# Mutating a nanobody against a PTS sugar transporter subunit

The target was PTS sugar transporter subunit IIA from a Planctomycetaceae bacterium: MGKSSVLSLLVESLAREEQINREHAENLIRDLLEMERRGSSAVKGGIALPHLETSLIHHMVGGIGIAREGLHFDSSDGEPTHLIFLILAPPGHAQRISQLRLQLATVGRQLVAQHKTGPPLMCHDVFSAINNLVVNI

The starting nanobody, numbered sequentially along its chain, was: EVQLVESGGGLVQAGGSLRLSCAASGSNSIPVIRRWYRQAPGKQRELVASIDYFGITDYVDSVKGRFTISRDNAENTLYLQMNSLKPEDTAVYYCWDLRDGDDELFYWGQGTQVTVSS

All structures and effects on binding were computed rather than measured, and may be mistaken.

1. The first mutant had glycine in place of Leu105, a CDR3 residue that rested against the target's Leu33. It looked like a better binder than the starting design in the prediction, and became the current lead. Gly105 made no lasting target contact, but the binder's Trp96 gained a hydrogen bond to target Glu26. Glycine's flexibility may have let the loop settle more comfortably.

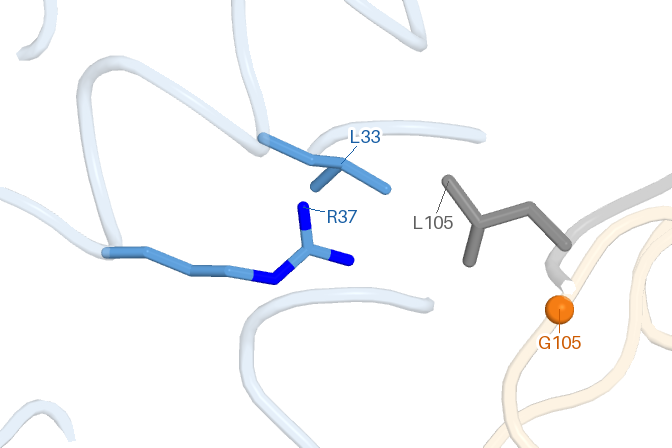
Glycine (orange) in place of binder Leu105 (gray), with target Leu33 and Arg37 (blue). These views use one predicted model apiece and draw its polar contacts as dashes; the text follows the consensus of the predictions, so the two can differ.

2. Lysine replaced Ile33 in CDR1, which touched target Ser8 and Glu12, and glutamate replaced Asp58 in CDR2, which touched target Arg16 and formed a salt bridge with Arg22. The pair was predicted to be highly unfavorable. The mutant could not be placed reliably on the target. Crowding a charged lysine into a site suited to isoleucine may have been costly, but neither mutation was tested alone.

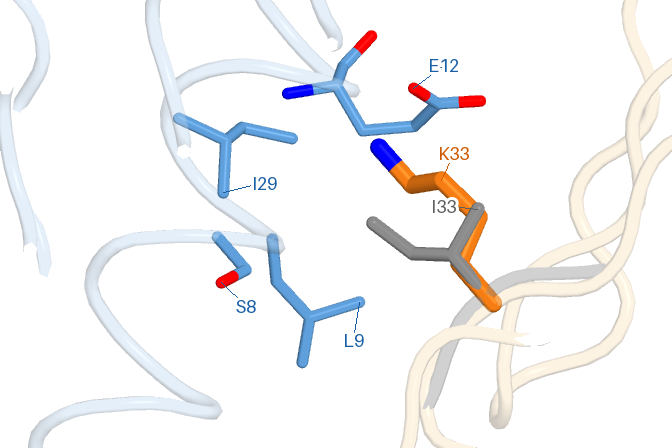
Lysine in place of binder Ile33, overlaid on the lead's pose, with target Ser8, Leu9, Glu12 and Ile29.

3. Phenylalanine took the place of Arg35, a CDR1 residue that formed a salt bridge with target Glu12. Taken on its own, this mutation appeared to disfavor predicted binding strongly. No dependable model of the complex emerged. The likely reason was that an uncharged ring could not pair with the glutamate.

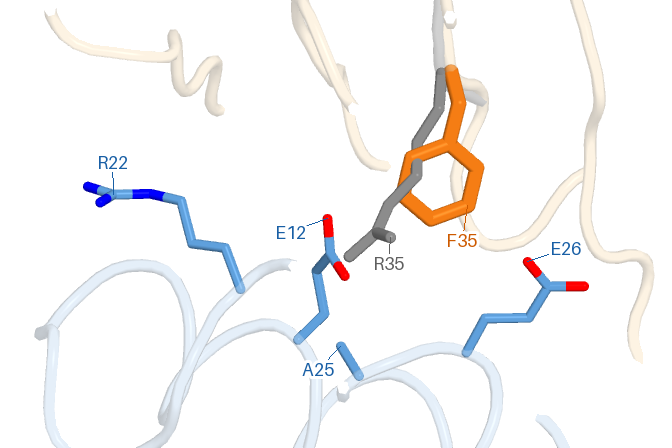
Phenylalanine in place of binder Arg35, overlaid on the lead's pose, with target Glu12, Arg22, Ala25 and Glu26.

4. In CDR3, histidine replaced Leu98, which lay against target Ser8 and Ile29, and valine replaced Asp100, which hydrogen-bonded to target Ser5. Versus the current lead, this mutant was predicted to bind far better, and both mutations were carried forward. His98 hydrogen-bonded to Ser8 while still touching Ile29, and Val100 met target Ser4. Target Leu9 gained contact with binder Tyr53 and lost it with Val32. Histidine plausibly suited a partly polar site, and shedding the charge at position 100 may also have helped.

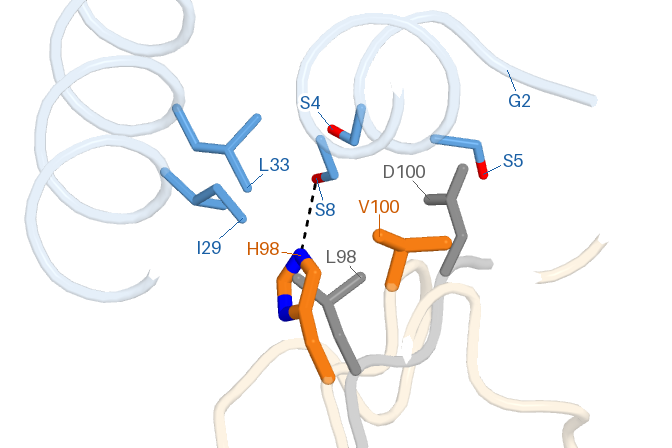
Histidine and valine in place of binder Leu98 and Asp100, with target Gly2, Ser4, Ser5, Ser8, Ile29 and Leu33.

5. Alanine was put in place of Thr57, a CDR2 residue that only grazed target Arg16. Predicted affinity was greatly reduced. Ala57 had no persistent contact, so its own interactions did not explain the loss. Elsewhere, binder Arg35 and Leu47 lost hydrogen bonds to target Arg22 and Glu23, and like charges drew together, including binder Asp58 and target Glu12. Threonine, which favors extended strands, may have supported the shape of the binding face.

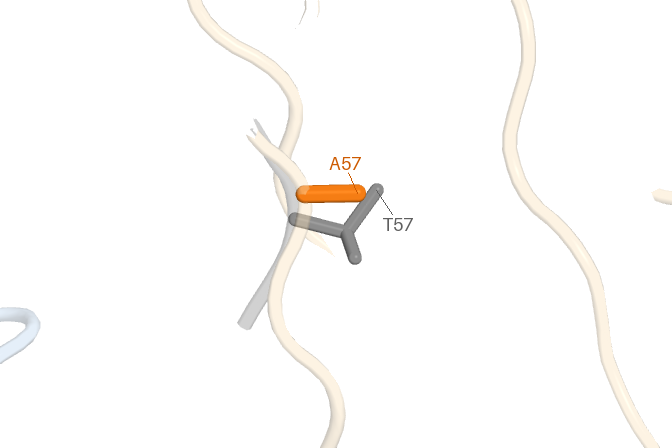
Alanine in place of binder Thr57, with no target residue near enough to draw.

6. Isoleucine replaced Tyr53 in CDR2, which touched target Met1 and Leu9, and phenylalanine replaced His98, the partner of target Ser8 and Ile29. When these were introduced into the current lead, computed binding declined steeply. The mutant's position on the target was uncertain. Phenylalanine could not supply histidine's hydrogen bond, and isoleucine lacked tyrosine's broad ring; either loss might have mattered.

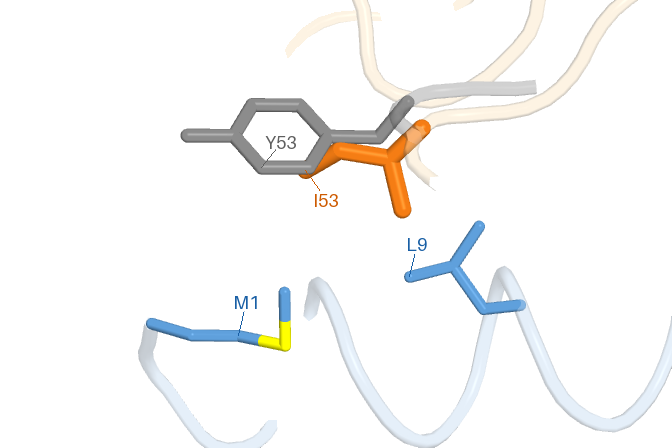
Isoleucine in place of binder Tyr53, overlaid on the lead's pose, with target Met1 and Leu9.

7. Leucine returned in place of His98, which hydrogen-bonded to target Ser8, and glutamate replaced Val100, which touched target Ser4. As modelled, the mutant looked like a far worse binder than the current lead. Leu98 merely touched Ser8, Glu100 hydrogen-bonded to target Gly2 and Ser5, and binder Tyr53 and Phe54 lost contact with target Leu9. Leucine with an acidic residue resembled the pairing replaced in mutant 4, and probably shared its drawbacks.

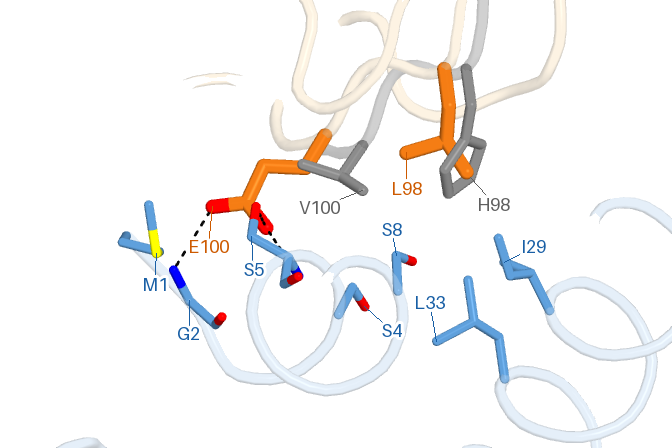
Leucine and glutamate in place of binder His98 and Val100, with target Met1, Gly2, Ser4, Ser5, Ser8, Ile29 and Leu33.

8. Arginine took the place of Trp96 in CDR3, which lay against target Glu26 and hydrogen-bonded to it. The predicted effect was strongly unfavorable. Binder Arg96 and Arg35 both formed salt bridges with Glu26, but Arg35 lost its hydrogen bond to the backbone of target Arg22, and binder Lys64 approached that arginine's like charge. The new charge pairs apparently could not make up for these changes and the missing ring.

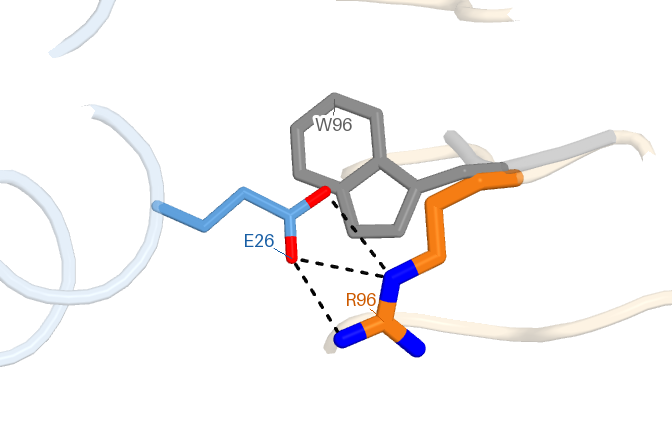
Arginine in place of binder Trp96, with target Glu26.

9. Methionine replaced Asp58, the CDR2 residue that touched target Arg16 and paired with the charge of Arg22. By itself, the mutation appeared neutral for predicted binding, and the lead was retained. Met58 lay along target Ala15, Arg16 and Arg22. Nonpolar contact with the alanine and the arginines' hydrocarbon segments probably offset the lost salt bridge.

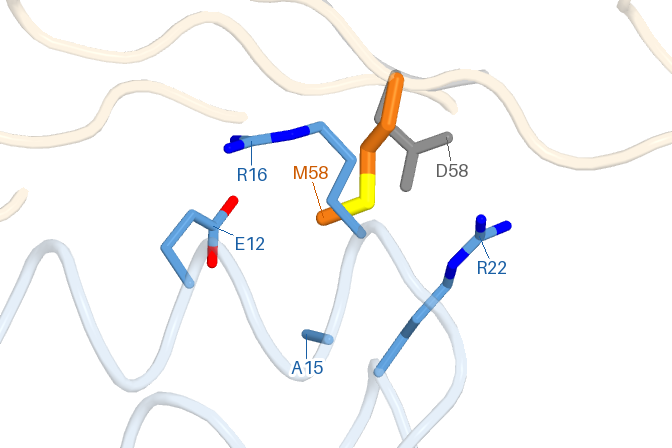
Methionine in place of binder Asp58, with target Glu12, Ala15, Arg16 and Arg22.

10. Glutamate replaced Arg35 in CDR1 and histidine replaced Ser50 in CDR2, residues that held target Glu12 through a salt bridge and a hydrogen bond, respectively. Versus the current lead, the mutant was expected to bind far worse. No trustworthy bound arrangement was found. Glu35 probably repelled Glu12, although the bulkier histidine could also have crowded it.

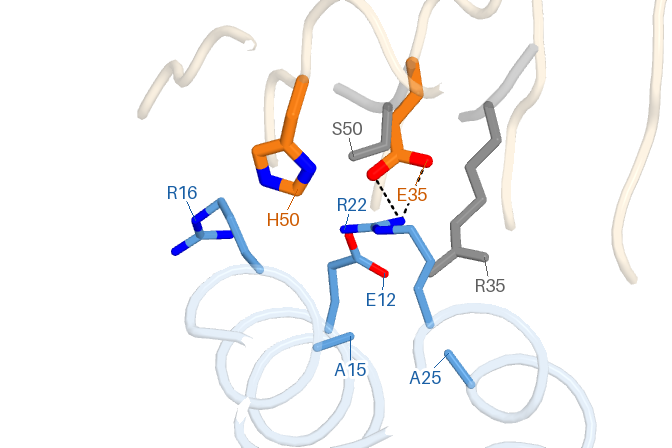
Glutamate and histidine in place of binder Arg35 and Ser50, with target Glu12, Ala15, Arg16, Arg22 and Ala25.

11. Lysine was put in place of binder Arg35, which engaged both target Glu12 and the backbone of Arg22. Computed affinity was essentially unchanged, and the lead kept its arginine. Lys35 preserved the salt bridge without the backbone hydrogen bond. Together with mutants 3 and 10, this suggested that positive charge was what mattered here.

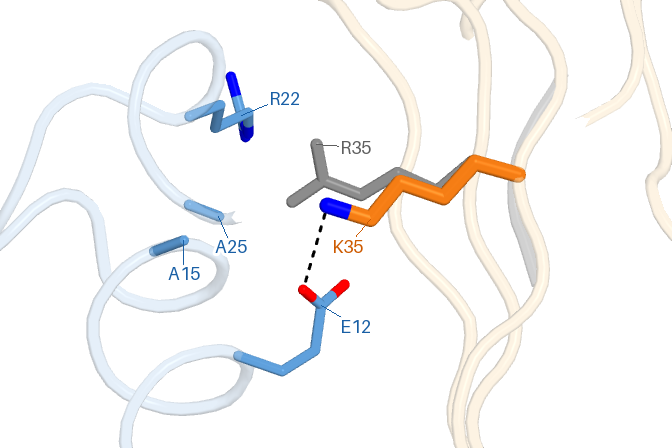
Lysine in place of binder Arg35, with target Glu12, Ala15, Arg22 and Ala25.

12. Threonine replaced Val100, the CDR3 residue beside target Ser4. When it was introduced into the current lead, predicted binding held roughly steady, and the mutation was not kept. Thr100 still touched Ser4 and added a hydrogen bond to target Ser5. A small, branched, uncharged side chain seemed sufficient, perhaps because the new bond only replaced one to water.

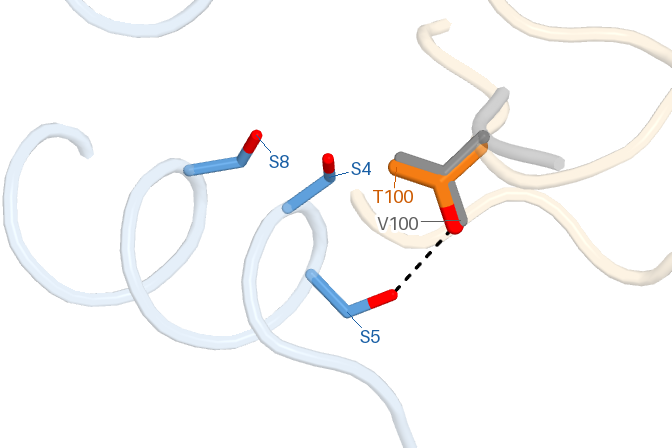
Threonine in place of binder Val100, with target Ser4, Ser5 and Ser8.

13. Phenylalanine took the place of Val32, which sat in CDR1 against target Ser5. The modelled mutant looked like a much worse binder than the current lead. Its contacts could not be established with confidence. The ring was probably too large for the space beside the target's helix.

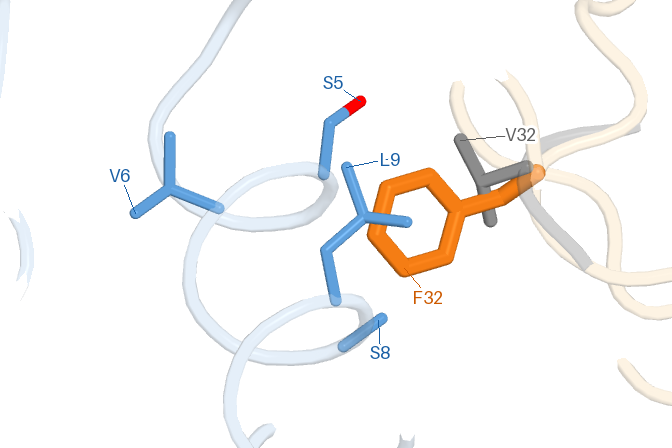
Phenylalanine in place of binder Val32, overlaid on the lead's pose, with target Ser5, Val6, Ser8 and Leu9.

14. Tryptophan replaced Phe54 in CDR2, which touched target Met1 and Leu9, and methionine replaced His98, which met target Ser8 and Ile29. The combination was predicted to be very unfavorable. The modelling gave no convincing complex. A larger ring at position 54, the loss of histidine's hydrogen bond, or both could have been responsible.

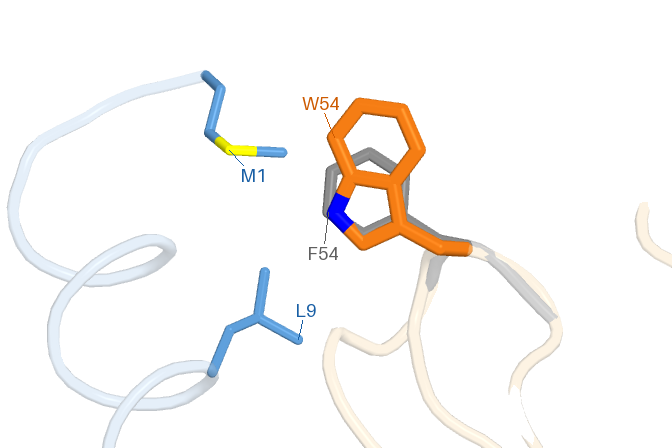
Tryptophan in place of binder Phe54, overlaid on the lead's pose, with target Met1 and Leu9.

15. In CDR2, leucine replaced Asp52, which touched target Leu9 and formed a salt bridge with Arg16, and serine replaced Ile56, which leaned on the same arginine. Taken together, they appeared to disfavor predicted binding heavily. Leu52 touched target Leu9, Glu12 and Arg16, while binder Ser56 and Ser50 hydrogen-bonded to Arg16. Binder Ser50, Arg35 and Leu47 lost their respective hydrogen bonds to target Glu12, Arg22 and Glu23. Neutral hydrogen bonds seemingly could not substitute for an opposite charge and a nonpolar neighbor around Arg16.

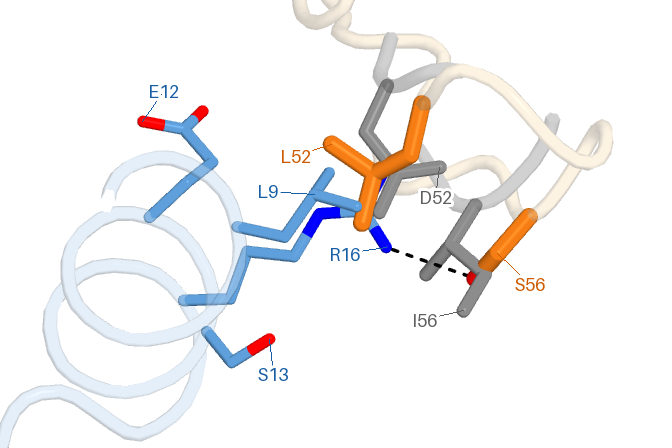
Leucine and serine in place of binder Asp52 and Ile56, with target Leu9, Glu12, Ser13 and Arg16.

The best design was mutant 4, with histidine in place of Leu98, valine in place of Asp100 and glycine in place of Leu105. It was predicted to bind far better than the starting nanobody, through a confidently modelled interface.

Its sequence was: EVQLVESGGGLVQAGGSLRLSCAASGSNSIPVIRRWYRQAPGKQRELVASIDYFGITDYVDSVKGRFTISRDNAENTLYLQMNSLKPEDTAVYYCWDHRVGDDEGFYWGQGTQVTVSS

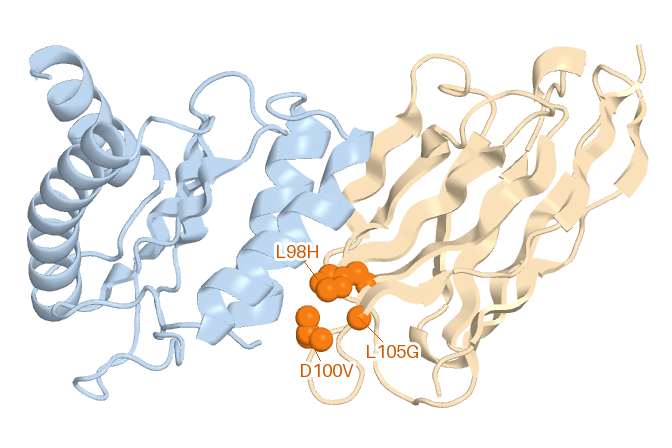
The final complex, with the target pale blue, the binder pale orange and the mutated side chains as orange spheres.

The predictions favored a binder that matched the charges on the target's helices. Target Glu12 called for arginine or lysine at binder position 35, accompanied by Ser50, and target Arg16 was best served by binder Asp52 with Ile56. Position 58 accepted aspartate or methionine. The binder's aromatic rings supplied much of the packing: Tyr53 and Phe54 on target Met1 and Leu9, Trp96 on target Glu26, and Phe106, never varied, on target Glu26, Ile29 and Arg30. In CDR3, the favored combination was histidine at 98, valine or threonine at 100, and glycine at 105.

The predictions argued against a bulky ring at binder position 32, loss of the positive charge at 35, alanine at 57 and arginine at 96. Nonpolar residues at 98, acidic residues at 100 and lysine at 33 also fared poorly, although each was compared only alongside another mutation.